Target, a beta-hydroxyacyl-ACP dehydratase from Pseudomonadota: MSETSSLQYPIQLSADDILGFLPHRPPMLFIRQATVLAADSFEGTAHWAADNPILAGHFPGCPIVPGAIILEAAAQLAGIGLLAGDPVTRNIEPGHVGMLGAVRKCSFKRPVLPGEDLRITLTCRRMAEKAVLASGTADVGGVEAAALEFMVVYAPESSLLEFISPDSLAKLFRK

Starting minibinder, 70 residues: SKYKEMTVKEFLEYVIKNFPEYKEEAEELLEKVKDGSIKDIELIVPGEGISEEDVEITLPVVLHLLKFNN

Computed backbone of the complex, before any changes:
């Protein structure tokens, strides 16, 4: 079986390119652009408009990006980077879904406000064929806002049938 | 080398021997490897020794295998 993974780094991904790597859509798609620097090294930018409905309740009149949403943005970047740039992930058998398997570290040092660009930098350590530990930081204008470490895992989509109807599951993978 | 391969079974046996806090959990998981509920795949672990922190990040990988038959 031939390897099709002779990728040329860096790989630059626009917002439109990202739509091909993630099933996420507004208001839950946060990554505007990404750069795959190597199979295990990714950078990207997250952004939240002031009118993003996720922020309406956090907090009324004082919108601040929740820490859990910063973690979600980092997980989106990891998913993008692994699918676009990591040969081992790209070789995982079709019909697998990536998910957040565990969070090991999540600390926040600065609020992130609507309109700010959050730069996320991740490095990855492969733990097994279907498990990757991602570590990194997020900053606004060079001031660290978060430090993160989490596990991305891949599982057969059929494993979701215990929880999700076949019709609903089919819509997730229509791309 | 900085990292090496170790099977799930080998990893759990190492944990049982070296990490009393995790021994009971690792013994339960090892029985599941033996009965086929967990595939005995290769894990990638530090080559110069497995610390308590390494156990903490590696056990969730084993739990993923059990939960998703993967």
């Amino acid at each position: 079986m031939s390897e099709t993974s002779s990728l040329q780094y860096p790989i630059q991904l626009s917002a439109d390119d990202i739509l091909g790597f993630l099933p996420h859509r507004p208001p839950m798609l946060f990554i505007r652009q990404a750069t795959v620097l190597a199979a295990d090294s990714f950078e990207g930018t997250a952004h939240w408009a002031a009118d993003n409905p996720i922020l309406a309740g956090h907090f009324p009149g004082c919108p601040i990006v929740p820490g859990a949403i910063i973690l979600e943005a980092a997980a989106q970047l990891a998913g993008i980077g692994l699918l676009a740039g990591d040969p081992v992930t790209r070789n995982i058998e079709p019909g697998h879904v990536g998910m957040l398997g565990a969070v090991r570290k999540c600390s926040f040092k600065r609020p992130v406000l609507p309109g700010e660009d959050l730069r996320i930098t991740l490095t990855c350590r492969r733990m097994a064929e279907k498990a990757v530990l991602a570590s990194g930081t997020a900053d606004v204008g060079g001031v660290e806002a978060a430090a993160l470490e989490f596990m991305v895992v891949y599982a057969p989509e059929s494993s979701l049938l215990e929880f999700i109807s076949p019709d609903s599951l089919a819509k997730l993978f229509r791309k | 080398s900085k990292y090496k391969e170790m099977t799930v079974k080998e990893f759990l046996e190492y944990v049982i021997k070296n990490f009393p806090e995790y021994k009971e959990e690792a013994e339960e998981l090892l029985e599941k490897v033996k009965d086929g509920s967990i595939k005995d795949i290769e894990l990638i672990v530090p080559g110069e020794g497995i610390s308590e922190e390494d156990v903490e990040i590696t056990l969730p990988v084993v739990l993923h295998l059990l939960k998703f038959n993967n």

The site lay mainly on target strands, where hydrophobic residues (Met99, Met127, Ala131, Met151, Val153, Ala155) were accompanied by two arginines, Arg104 and Arg125. The binder covered the hydrophobic part with Ile57, Val61 and His64 of helix 3 and Phe68 of the following loop. Its Glu53 and Asp54 formed salt bridges with Arg104 and Arg125, respectively, and its Ile44, on strand 2, shared a backbone hydrogen bond with target Met127.

All structures and binding outcomes here were computed rather than measured. Each candidate was made from, and compared with, the best design up to that point, called the parent. Swaps always refer to binder residues.

Given p.Thr58Val, predicted binding to the target dropped. Thr58, on binder helix 3, had only grazed target Met127, and the similarly sized valine did the same. The swap replaced a hydroxyl with a methyl group without adding packing, and the contacts did not explain the loss. The starting design remained the parent.

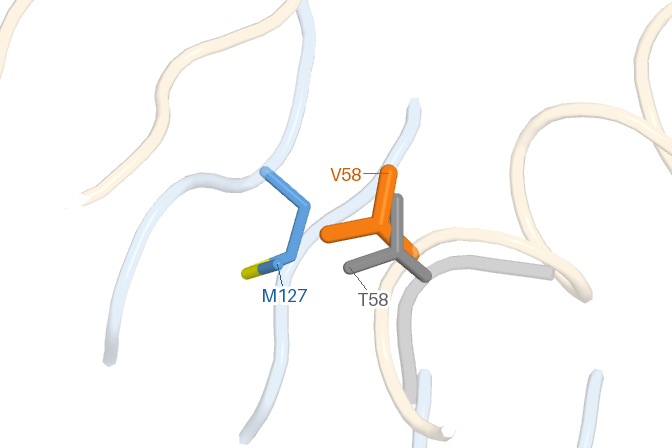
The p.Thr58Val swap beside target Met127, with the old side chain in gray, the new one in orange and the target residue in blue. These views use one predicted model apiece and draw its polar contacts as dashes; the text follows the consensus of the predictions, so the two can differ.

Carrying p.Glu56Arg + p.Asn70Asp, the binder was expected to attach about as firmly as the parent. On helix 3, Arg56 gained a backbone-mediated hydrogen bond with target Arg104, which Glu56 had hardly touched, but brought two positive charges together. At the binder's C terminus, Asp70 rested against target Pro156, giving up hydrogen bonds to Lys130 and the Tyr154 backbone. Gains and losses may have cancelled, and neither swap was kept.

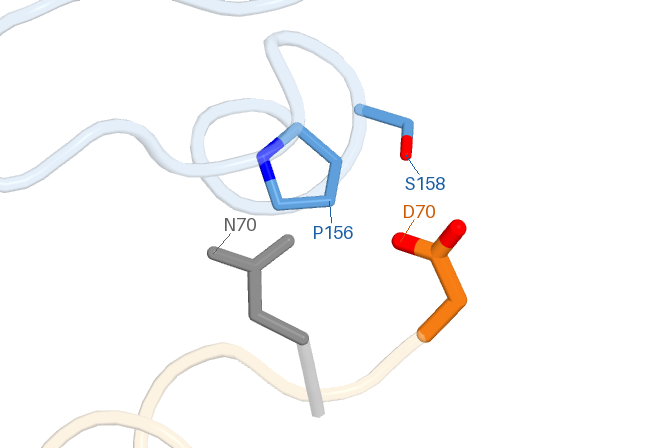
The p.Asn70Asp swap near target Pro156 and Ser158, with the old binder laid onto the new pose.

Modelled engagement of the target by the p.Thr58Phe variant intensified. Where threonine had scarcely reached target Met127, the phenyl ring packed against it, although binder Val61 lost its own contact with that residue. Aromatic rings pair well with methionine, and the earlier valine result suggested that reach mattered more than hydrophobicity alone. This candidate became the parent.

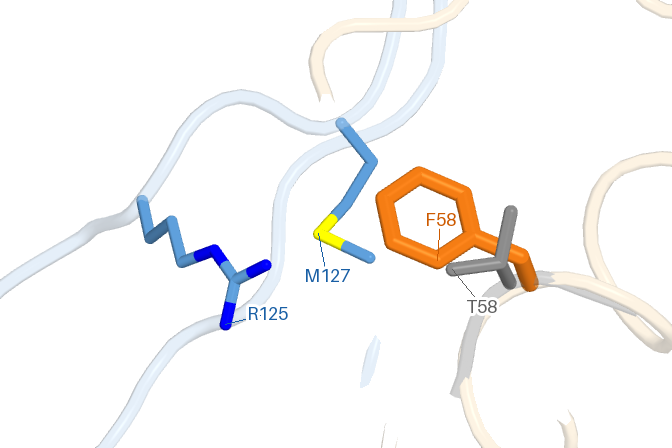
The p.Thr58Phe swap with target Arg125 and Met127.

With p.Glu42Lys + p.Ile57Thr, computed binding fell. Position 42, on binder strand 2, only brushed target Ala128 with either charge. Thr57 preserved isoleucine's packing against target Arg104 and Met127 and added a hydrogen bond to Arg104. These contacts offered no clear cause, and the loss could not be assigned to either swap alone. Both were discarded.

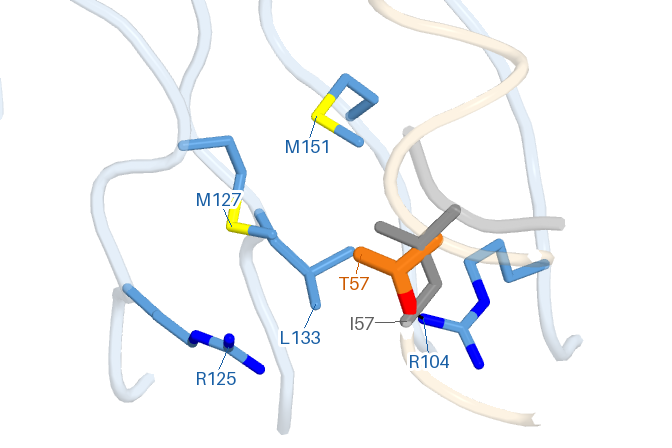
The p.Ile57Thr swap among target Arg104, Arg125, Met127, Leu133 and Met151.

Carrying p.Pro60Ile + p.His64Phe, the binder was predicted to attach more firmly. Pro60 had made no lasting contact, whereas Ile60 reached target Met151. Phe64 extended histidine's packing on target Val153 to Tyr154 and Ala155, and binder Val61 regained target Met127. Broader hydrophobic coverage probably helped, as might removing a proline from helix 3, but the two contributions were not separated. Both swaps joined Phe58 in the parent.

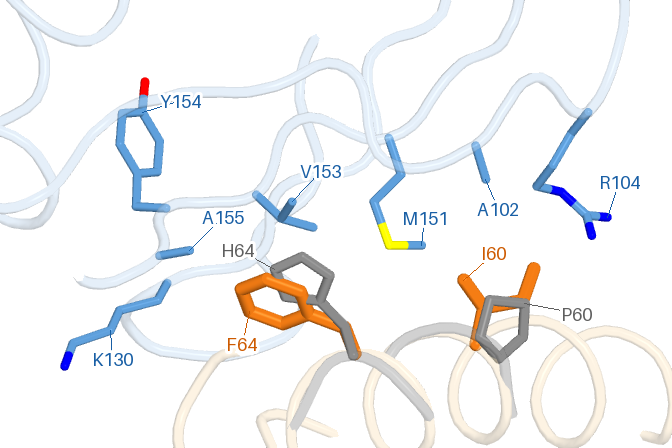
The p.Pro60Ile + p.His64Phe swaps with target residues including Met151, Val153, Tyr154 and Ala155.

Predicted engagement by the p.Ile44Lys variant waned. Like isoleucine, lysine lay against target Arg126 and held the backbone hydrogen bond to Met127, so no contact was visibly lost. A positive charge beside arginine, or the loss of a branched residue well suited to a strand, could have been responsible. The parent kept Ile44.

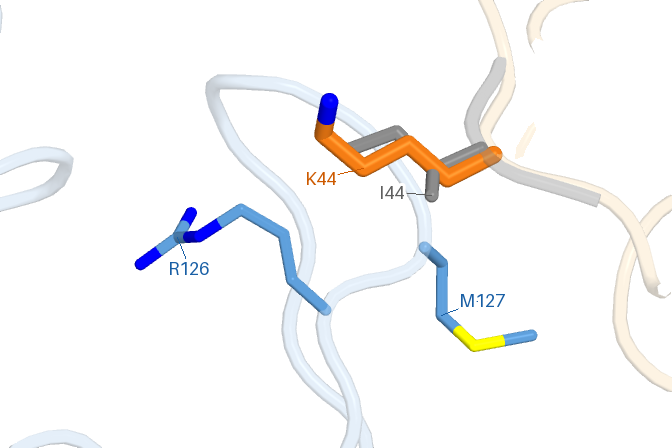
The p.Ile44Lys swap beside target Arg126 and Met127.

Binding was computed to drop with p.Phe68Leu. From the binder's terminal loop, Phe68 had spanned target Met99 and Ala155, while leucine retained only Ala155. The smaller side chain was still hydrophobic but apparently could not cover the whole patch, and Phe68 stayed.

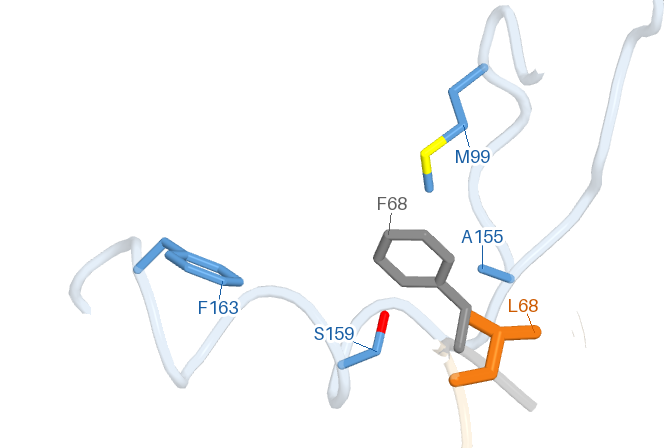
The p.Phe68Leu swap with target Met99, Ala155, Ser159 and Phe163.

With p.Ile44Pro, the binder was expected to attach far less firmly. Proline leaned on target Met127, but the backbone hydrogen bond to that residue and the packing against Arg126 both disappeared. Proline lacks an amide hydrogen and restricts the backbone, so it probably disrupted the pairing of binder strand 2 with the target strand. The swap was rejected.

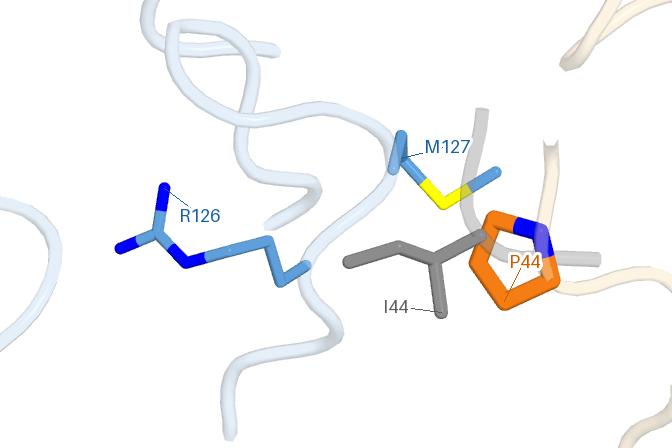
The p.Ile44Pro swap beside target Arg126 and Met127.

Engagement by the p.Lys67Trp variant weakened in the prediction. Neither residue at this helix 3 position made a persistent contact with the target, leaving the loss unexplained. A large aromatic ring added no packing here, and the parent retained Lys67.

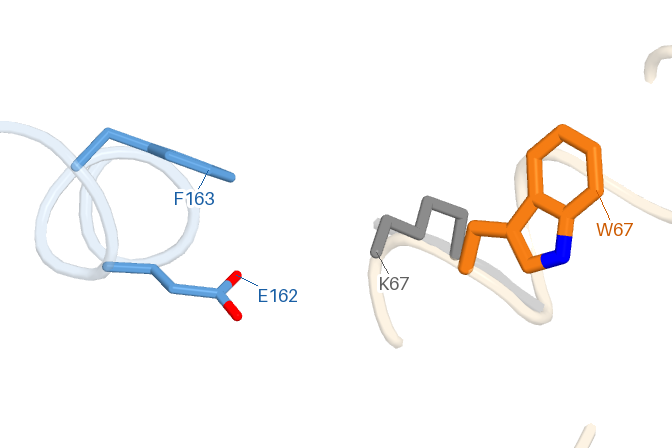
The p.Lys67Trp swap with target Glu162 and Phe163.

Given p.Glu42Val + p.Ile57Met, predicted binding stayed roughly level. Binder position 42 remained marginal, with valine skimming target Met127 as well as Ala128. Met57 still lay against target Arg104 but exchanged Met127 for Met151, plausibly trading one nonpolar contact for a comparable one. Neither swap was carried forward.

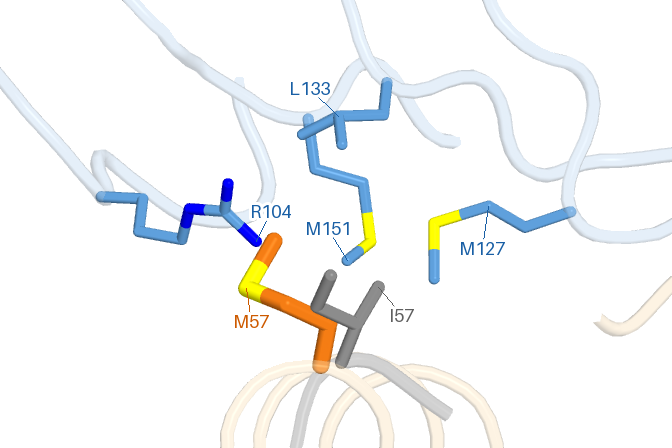
The p.Ile57Met swap among target Arg104, Met127, Leu133 and Met151.

Carrying p.Ile57Asn, the binder was modelled as attaching more firmly. In place of isoleucine's packing on target Arg104 and Met127, asparagine hydrogen-bonded to Arg104 and lay against Met151. Binder Ile44, Pro46 and Ile60 gained contacts with target Met127, Arg125 and Arg104, respectively, while binder Glu53 lost its salt bridge to Arg104. Since Thr57 had also bonded to that arginine, the benefit may have come from the amide's fit and the surrounding adjustments as much as from the bond. Asn57 entered the parent.

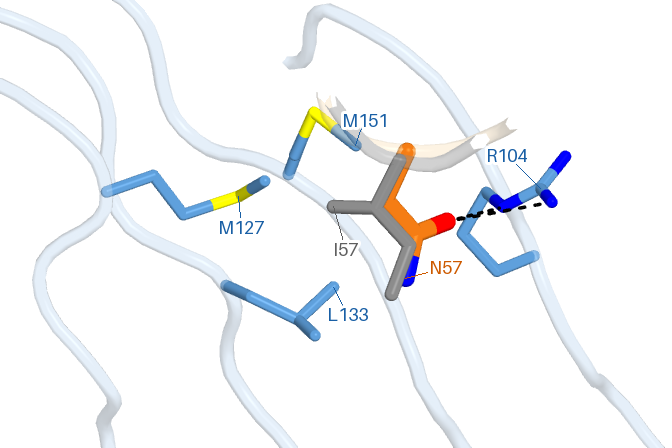
The p.Ile57Asn swap among target Arg104, Met127, Leu133 and Met151.

Computed engagement by the p.Val62Ile variant persisted essentially unchanged. Although on helix 3, position 62 had no stable target contact with either side chain. Binder Pro46 lost its packing on target Arg125, and binder Ile60 its packing on target Ala102, at no evident cost. The parent stayed as it was.

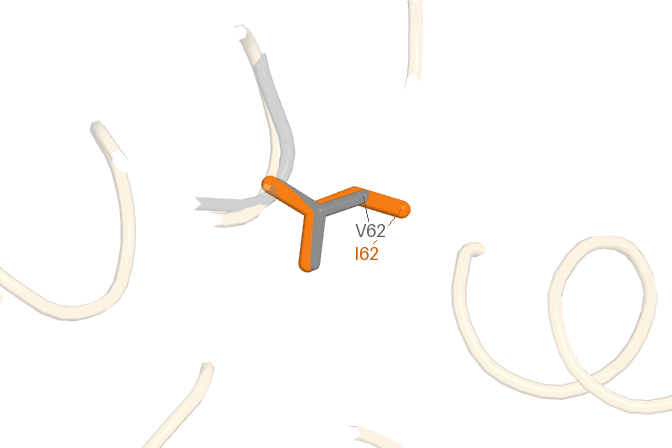
The p.Val62Ile swap, with no target residue close enough to be drawn.

With p.Asn57Asp + p.Phe58Asn, predicted binding declined. Asp57 formed a salt bridge with target Arg104 but left Met151, and Asn58 scarcely reached target Met127, where the ring had packed. Arg104 also changed binder partners, regaining Glu53 and losing Glu56 and Ile60. Lost packing on the methionines may have outweighed the new charge pairs, though neither swap was tested alone. Both were dropped.

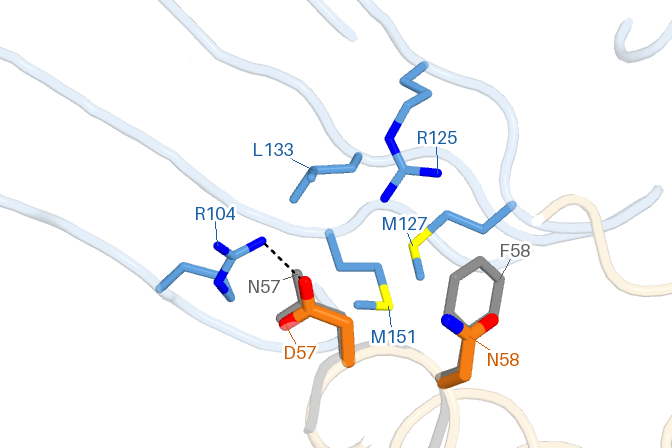
The p.Asn57Asp + p.Phe58Asn swaps with target Arg104, Arg125, Met127, Leu133 and Met151.

The binder carrying p.Phe11Val was expected to attach less firmly. Position 11, on helix 1, had no sustained contact with the target before or after. A smaller side chain might have loosened the binder's own fold, but the interface contacts gave no explanation. Phe11 was retained.

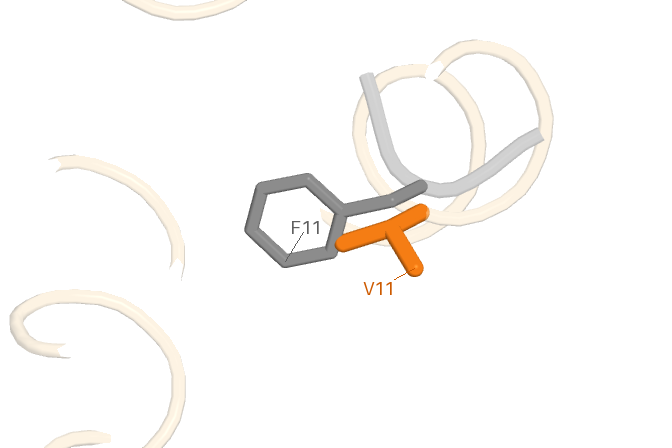
The p.Phe11Val swap, with no target residue near enough to appear.

Modelled engagement by the p.Phe68Lys variant waned. In this parent, the ring lay against target Met99, Ala155 and Ser159. Lysine gave these up for a glancing contact with target Glu162, without forming a salt bridge, and binder Ile60 lost target Ala102. Together with the leucine result, this suggested that the patch preferred a broad nonpolar ring, which the parent kept.

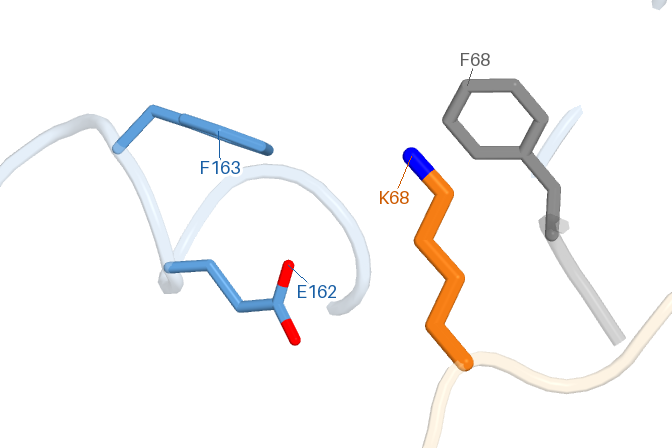
The p.Phe68Lys swap near target Glu162 and Phe163, with the old binder laid onto the new pose.

Given p.Leu43Phe + p.Ile60Val, computed binding dropped. On strand 2, Phe43 settled against target Ala128, which leucine had only brushed, but neighboring Ile44 lost its packing on target Met127. The shorter Val60 held target Met151 and let go of Ala102 and Arg104. Either swap could have caused the decline, which came despite a new contact between binder Asn70 and target Pro156. Neither was kept.

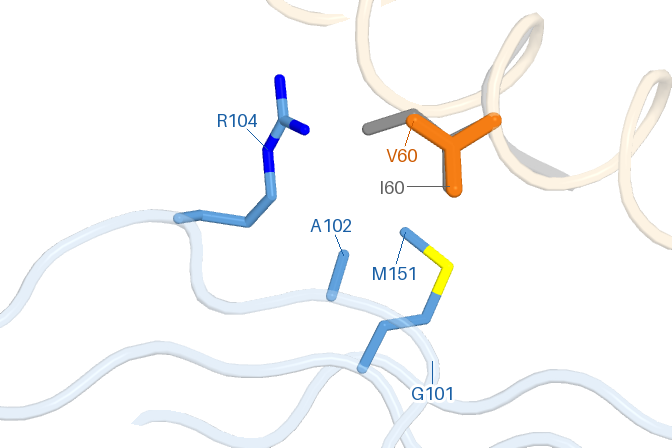
The p.Ile60Val swap with target Gly101, Ala102, Arg104 and Met151.

Carrying p.Pro46Asp + p.Ile60Leu, the binder was predicted to attach with about equal firmness. On strand 2, Asp46 reduced proline's packing on target Arg125 to a slight touch, with no salt bridge. Leu60 kept target Arg104 but lost Ala102 and Met151, while binder Asn70 again picked up target Pro156. Losing some contacts at position 60 thus seemed tolerable in this combination. The parent was unchanged.

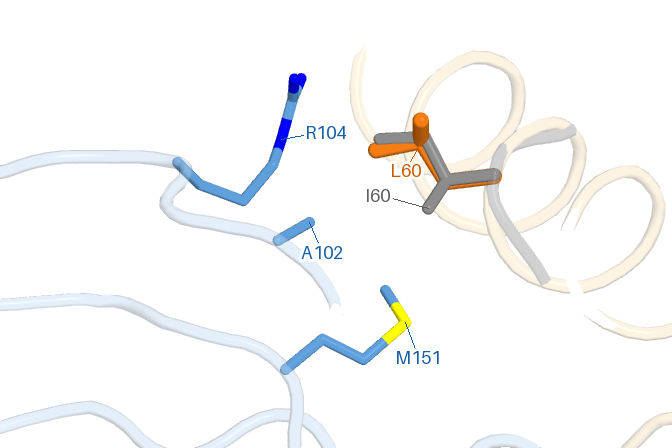
The p.Ile60Leu swap with target Ala102, Arg104 and Met151.

Predicted engagement by the p.Ser51Thr variant held about steady. This binder loop position had no regular target partner with or without the extra methyl group. Elsewhere, binder Asn70 gained target Pro156 and binder Pro46 lost target Arg125. The swap was not adopted.

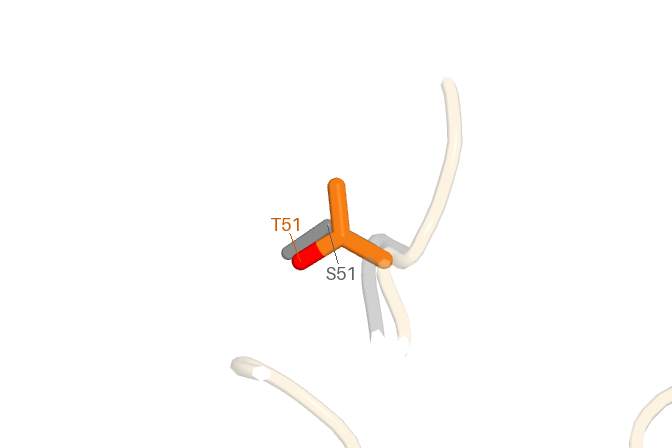
The p.Ser51Thr swap, with no target residue close enough to be shown.

The best design overall carried p.Ile57Asn + p.Thr58Phe + p.Pro60Ile + p.His64Phe. It was predicted to bind far better than the starting design, and its interface was modelled with confidence.

Final sequence: SKYKEMTVKEFLEYVIKNFPEYKEEAEELLEKVKDGSIKDIELIVPGEGISEEDVENFLIVVLFLLKFNN

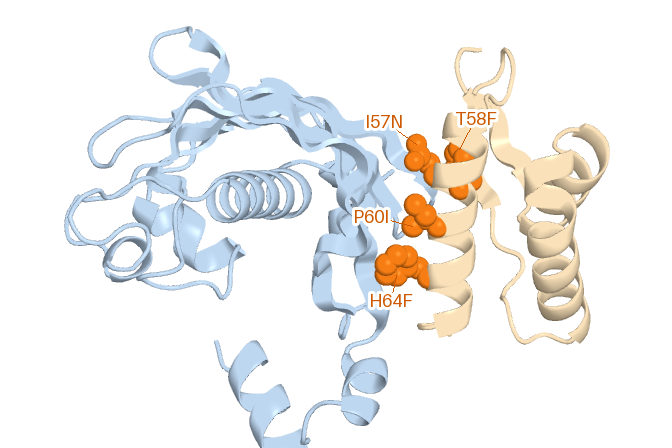
The final complex, with the target in pale blue, the binder in pale orange and the side chains that differ from the start as orange spheres.

Overall, the predictions favored a binder that covered the target's methionine-rich strands with sizeable nonpolar side chains. Binder Phe58 lay on target Met127, Ile60 on Ala102, Arg104 and Met151, Val61 on Met127 and Ala131, Phe64 on Gly101 and Val153, and Phe68 on Met99, Ala155 and Ser159. Single swaps supported aromatic rings at 58 and 68, whereas Ile60 and Phe64 earned their place as a pair. Binder position 44 was best served by a nonpolar, strand-forming residue able to keep the backbone hydrogen bond with target Met127.

Around the target's basic residues, the favored design offered a neutral amide, Asn57, to Arg104. Binder Glu53, Asp54 and Glu56 formed salt bridges with target Lys105, Arg125 and Arg104, respectively, and binder Tyr3 and Pro46 lay against Arg125, though none of these five was tested alone. The predictions argued most strongly against proline at binder position 44, and also against lysine at 44 or 68, smaller replacements for Phe58 or Phe68, and valine at 11 or tryptophan at 67, even though those last two positions had no steady hold on the target.